# Editing a nanobody against a PTS sugar transporter subunit IIB

The target is subunit IIB of a PTS sugar transporter from Bacillaceae.

Target sequence: MKILLCCAAGMSTSIIVKKMQASAESQGKQYMIKAVDQGKAEDDIKDCDVVLLGPQIRFSLPRFQELGKQYNVPVEVINQMHYGMCNGEAILQHAESMVSKA

Starting nanobody, numbered sequentially along the chain: QVQLVETGGGLVQAGGSLRLSCAASGNIFSGSNMGWYRQAPGKQRELVAAILITGITDYADSVQGRFTISRDNAKNAVYLQMNSLTPEDTAVYFCNALAIYPGPPEEFYDYWGQGTQVTVSS

Every structure and every change in binding described here is computed, not measured.

## F108->W

Up, down or flat: how does F108->W in the binder's CDR3 move predicted binding against the reference, the best design so far and for now the starting one?

Prediction: Down. Tryptophan offers a larger aromatic surface than phenylalanine, but neither the starting design nor this mutant settles into a reliable position on the target, so there are no contacts to explain the decline. F108 stays.

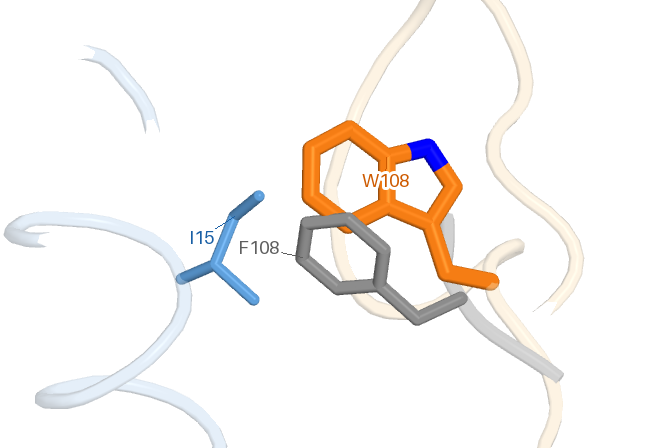
F108->W near the target's I15, with the old binder laid onto the new pose, the old side chain gray, the new one orange and target residues blue. In every panel, a dashed line is a polar contact in that particular model; the text follows the consensus of the predictions, so the two can differ.

## I100->M

Is the I100->M mutant, edited in CDR3, predicted to retain less affinity than the reference?

Prediction: No, it holds far more. With isoleucine the model finds no dependable way to dock the binder. With methionine it does, and M100 lies against the target's M11 and I15. A flexible, unbranched side chain may fit these hydrophobic helix residues better than one that branches close to the backbone. This mutant becomes the reference.

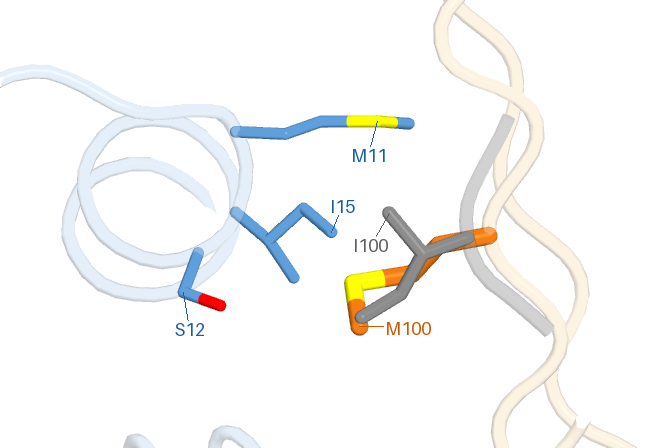
I100->M beside the target's M11, S12 and I15.

## M100->K

Can the M100->K mutant out-bind the reference in the model?

Prediction: No, it falls far short. The packing of M100 against the target's M11 and I15 gives way to an uncertain binding arrangement. Lysine is also long and flexible, but it ends in a charge that is costly to bury. Taken with isoleucine, this suggests that the site needs both a nonpolar side chain and a suitable shape. M100 is kept.

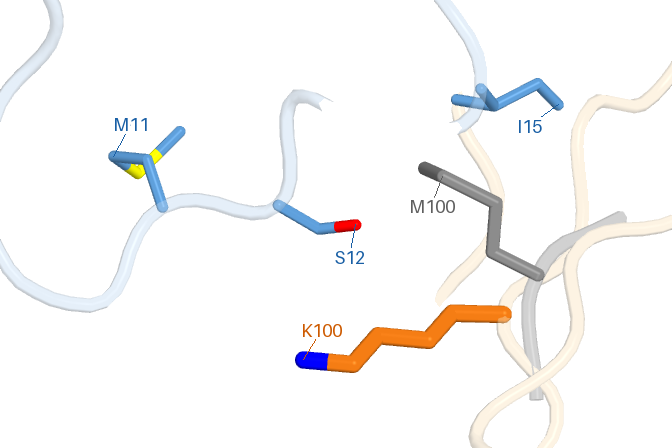
M100->K with the target's M11, S12 and I15.

## Y101->T

Assume Y101->T is introduced in CDR3. Is binding predicted to drop?

Prediction: Yes, steeply. The binder's Y101 only grazes the target's M11, yet with threonine the complex can no longer be placed with confidence. So light a contact does not explain so large a loss. The ring may instead support the shape of the loop that presents M100. Tyrosine remains.

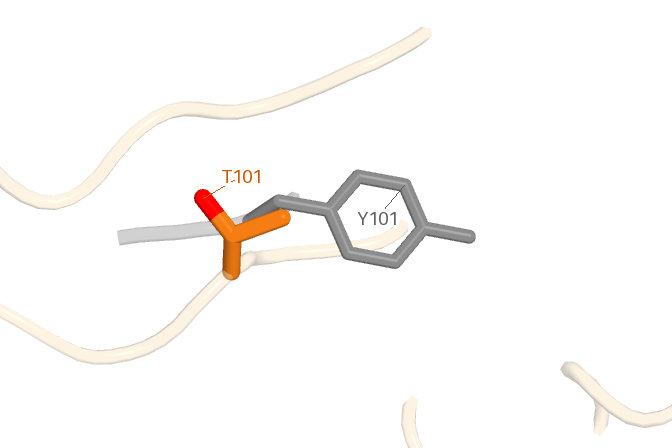
Y101->T, with no target residue near enough to be drawn.

## F108->Y

Would you expect F108->Y to loosen the binder's modelled hold on the target?

Prediction: No, it tightens it. In the reference, F108 rests against the target's I15, K18 and K19, while Y108 rests against I15 and K19. The gain therefore comes without any new packing partner. Tyrosine keeps the same ring and adds a hydroxyl, which may suit a partly exposed spot beside lysines, although no hydrogen bond appears. The bulkier tryptophan does poorly here, but in a design that lacks M100. Y108 joins M100 in the reference.

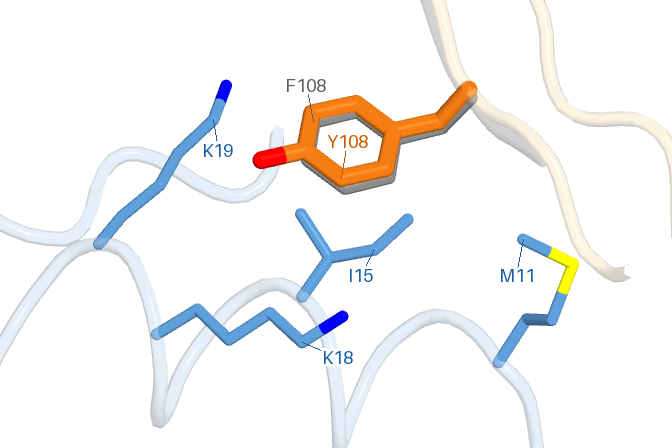
F108->Y among the target's M11, I15, K18 and K19.

## Y101->N

Does Y101->N send predicted binding up, down or neither?

Prediction: Down, by a wide margin. N101 loses the faint contact that tyrosine makes with the target's M11 and finds no lasting replacement. Elsewhere, the binder's framework residue L47 loses its packing against the target's H82, which hints that the whole binder shifts. Both small polar replacements at 101 fare badly, consistent with a structural role for the ring. The reference keeps Y101.

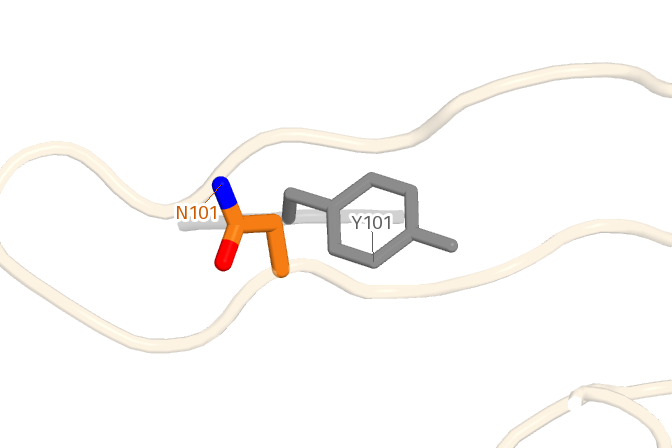
Y101->N, shown without target residues because none lies close enough.

## E106->P

With E106->P in CDR3, does the mutant retain less computed affinity than the reference?

Prediction: Yes, much less. Glutamate and proline both lie against the target's M11, so the contacts do not account for the difference. Proline removes a negative charge and restricts the backbone, here directly after the binder's P104 and P105. Either change could disfavor the bound form of the loop. The edit is dropped.

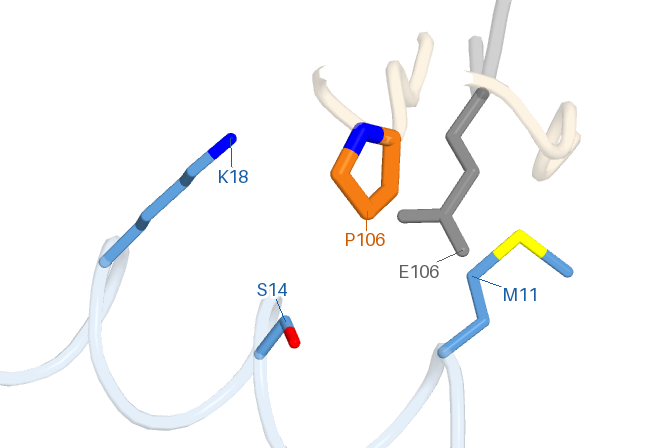
E106->P next to the target's M11, S14 and K18.

## D58->F

Is the D58->F mutant, edited in CDR2, predicted to out-bind the reference?

Prediction: Yes, it is. The binder's D58 sits against the target's M81, and F58 keeps that contact while also reaching Q80. A carboxylate is a poor partner for methionine, whereas an aromatic ring can cover both it and the neighboring glutamine. That better match probably underlies the gain. The reference now carries F58, M100 and Y108.

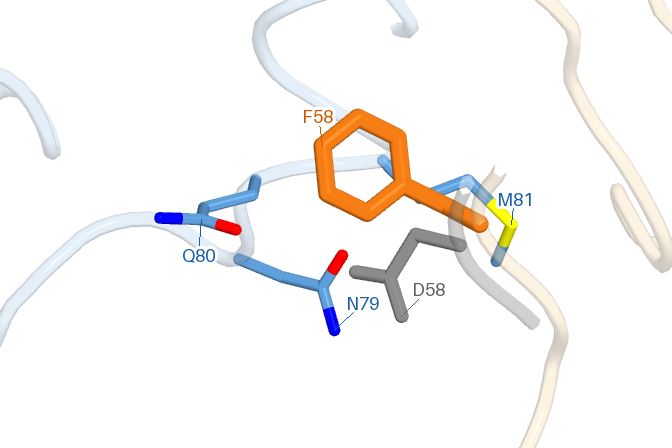
D58->F alongside the target's N79, Q80 and M81.

## E106->D

Suppose E106->D is made. Does predicted binding fall?

Prediction: No, it stays about level. Like glutamate, D106 packs against the target's M11. It also forms a hydrogen bond to the target's S14 and, through its backbone, another to K18, while the binder's P102 gains contact with M11. These additions bring no clear benefit, perhaps because the new bonds largely replace bonds to water. Either acidic residue serves where proline does not, and E106 stays.

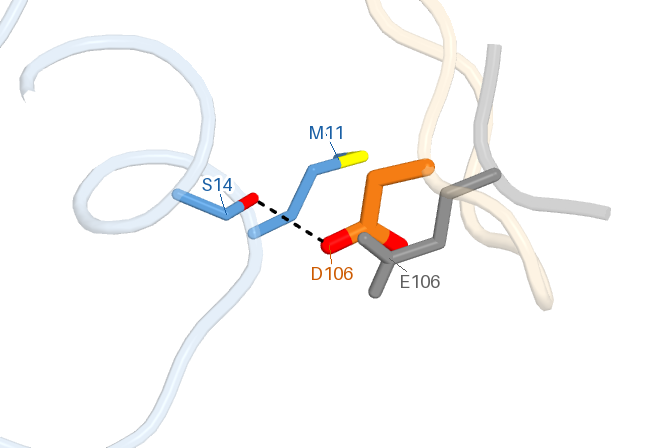
E106->D beside the target's M11 and S14.

## E107->R

Should E107->R in CDR3 be expected to loosen the binder's hold?

Prediction: No, the hold is essentially unchanged. Glutamate and arginine each just brush the target's M11. That a full charge reversal matters so little suggests that this side chain faces mostly solvent and has no important electrostatic partner. The reference retains E107.

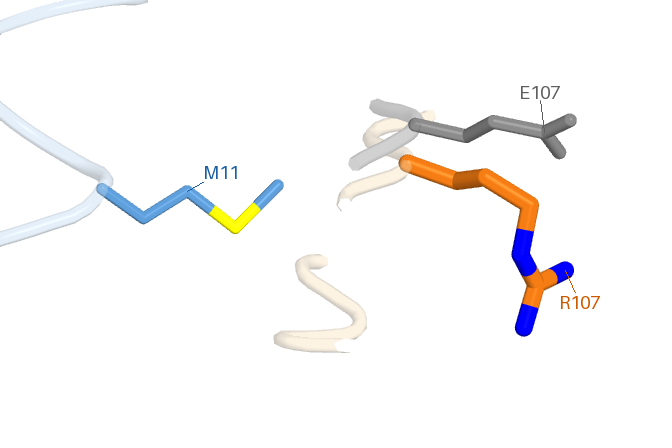
E107->R near the target's M11.

## A50->M

Up, down or flat: what does A50->M in CDR2 do to modelled binding?

Prediction: Sharply down. The binder's A50 fits against the target's M85, and with methionine in its place no convincing docked structure emerges. Both residues are nonpolar, so size is the likely problem: a gap that takes a methyl group may have no room for a long side chain. A50 is kept.

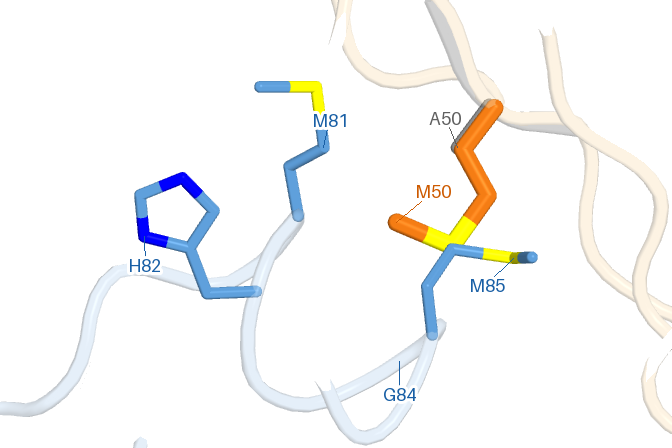
A50->M laid onto the earlier design's pose, with the target's M81, H82, G84 and M85.

## I56->T

Does the I56->T mutant, edited in CDR2, keep less predicted affinity than the reference?

Prediction: No, it keeps about the same. Neither isoleucine nor threonine makes lasting contact with the target. The edit preserves a branched shape while making the side chain more polar, which seems to matter little away from the contact surface. I56 remains.

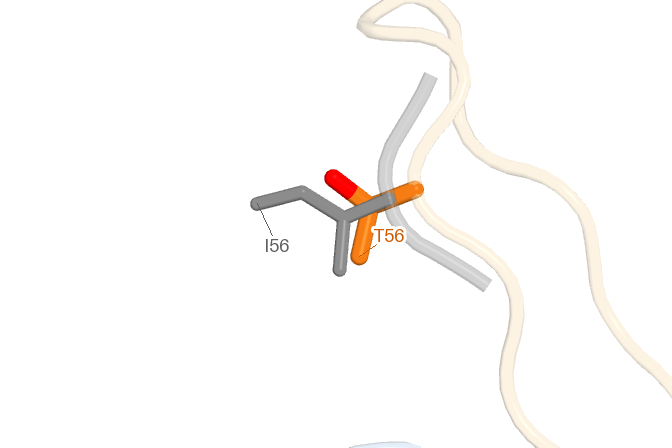
I56->T, with no target residue within drawing range.

## A50->N

According to the model, can the A50->N mutant out-bind the reference?

Prediction: No, it falls short, though less severely than with methionine. N50 keeps alanine's contact with the target's M85, adds packing against M81 and forms a hydrogen bond to the M81 backbone. The cost of crowding a polar amide between methionines may outweigh those additions. Both replacements are larger than alanine and both do worse, which points to a tight space. Alanine stays.

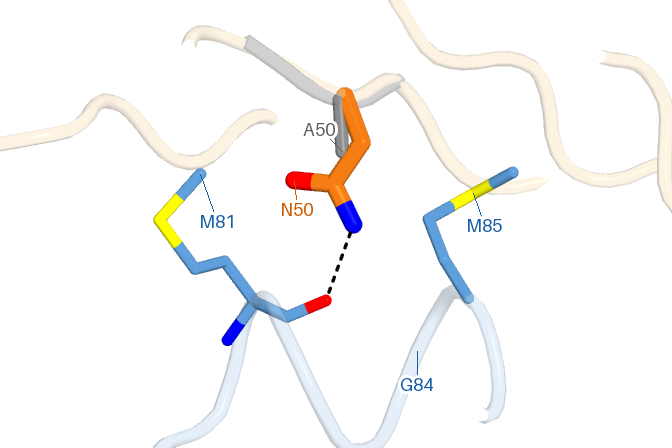
A50->N with the target's M81, G84 and M85.

## N96->P

Assume N96->P is introduced at the base of CDR3. Is a drop in binding predicted?

Prediction: Yes, a large one. The binder's N96 makes only glancing contact with the target's M85, yet the proline mutant has no well-defined placement. This residue follows the conserved cysteine in the strand leading into CDR3. Proline lacks the backbone NH used in strand pairing, so it may distort the binder itself. The edit is not carried forward.

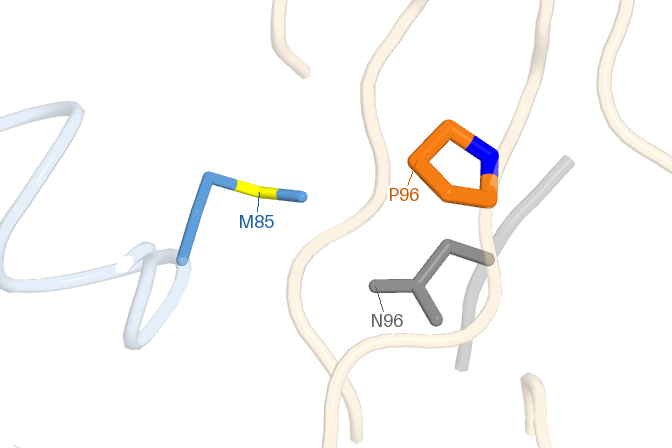
N96->P near the target's M85.

## Y59->Q

Would you expect Y59->Q in CDR2 to weaken the binder's computed grip?

Prediction: No, the grip is much the same. Tyrosine and glutamine both skim the target's M81, so the ring seems to contribute little. The contrast with Y101 is instructive: both tyrosines touch the target lightly, but only this one tolerates the polar replacement tried. The reference keeps Y59.

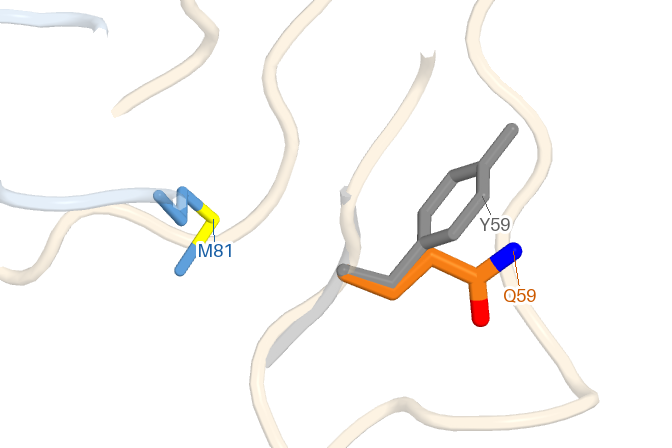
Y59->Q beside the target's M81.

## F58->W

Which way does F58->W move predicted binding: up, down or flat?

Prediction: Far down. F58 covers the target's Q80 and M81, whereas the tryptophan mutant cannot be docked reliably. Since phenylalanine does better than both aspartate and tryptophan, the site appears to reward a nonpolar ring only up to a certain size. F58 stays.

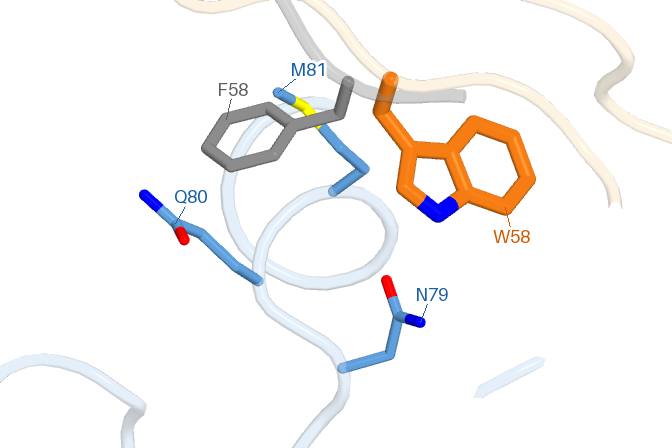
F58->W with the target's N79, Q80 and M81.

## L98->A

Is the L98->A mutant, edited in CDR3, expected to retain less affinity than the reference?

Prediction: Yes, far less. The binder's L98 nestles against the target's M85 and C86, where a helix gives way to a loop. With alanine, the model loses confidence in how the proteins meet. Trimming the side chain probably leaves a gap in a key hydrophobic contact. Leucine is kept.

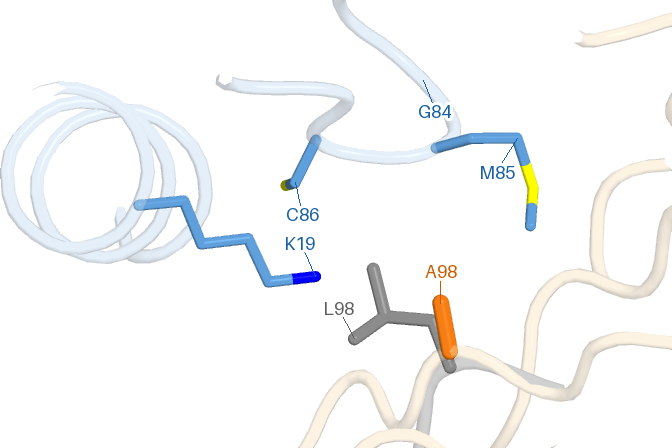
L98->A laid onto the earlier design's pose, with the target's K19, G84, M85 and C86.

## The final design

The best design combines D58->F + I100->M + F108->Y. It is predicted to bind far better than the starting nanobody, and its modelled interface is moderately confident.

Final sequence: QVQLVETGGGLVQAGGSLRLSCAASGNIFSGSNMGWYRQAPGKQRELVAAILITGITFYADSVQGRFTISRDNAKNAVYLQMNSLTPEDTAVYFCNALAMYPGPPEEYYDYWGQGTQVTVSS

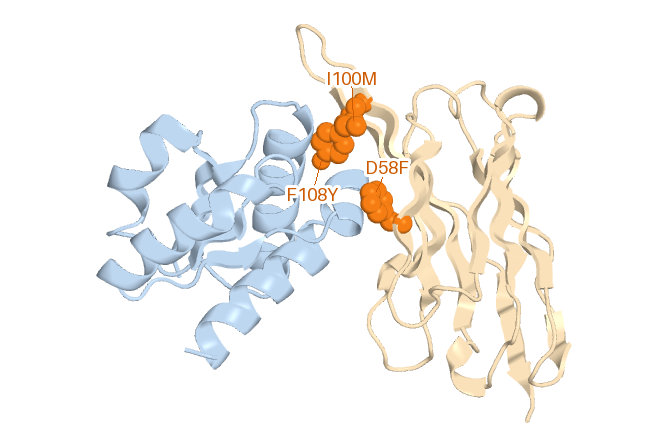
The whole final complex, with the target pale blue, the binder pale orange and the side chains that differ from the start as orange spheres.

## What this target wants from a binder

The predictions favor well-fitted nonpolar side chains on two methionine-bearing patches. On the target's M11 and I15, they favor a flexible, uncharged methionine at binder position 100, with tyrosine at 108 against I15 and either acidic residue at 106 against M11. On the target's stretch from Q80 to C86, they favor phenylalanine at 58, a small alanine at 50 and leucine's bulk at 98.

The binder's L47 adds packing against the target's M81 and M85, and its L52 against G84. Polar links complete the modelled interface: binder N33 hydrogen-bonds to the target's G84 backbone, binder Q44 does so to the target's Q93, and binder D110 forms a salt bridge with the target's K19. None of these binder positions is edited, so their individual worth is untested.

The predictions disfavor lysine or isoleucine at 100, larger residues at 50, tryptophan at 58, alanine at 98 and proline at 96 or 106. They also favor keeping Y101 despite its slight contact, while positions 56, 59 and 107 tolerate the changes tried. Extra hydrogen bonds at 50 and 106 bring no predicted gain, so for this target the model favors getting size and hydrophobic fit to match over simply adding contacts.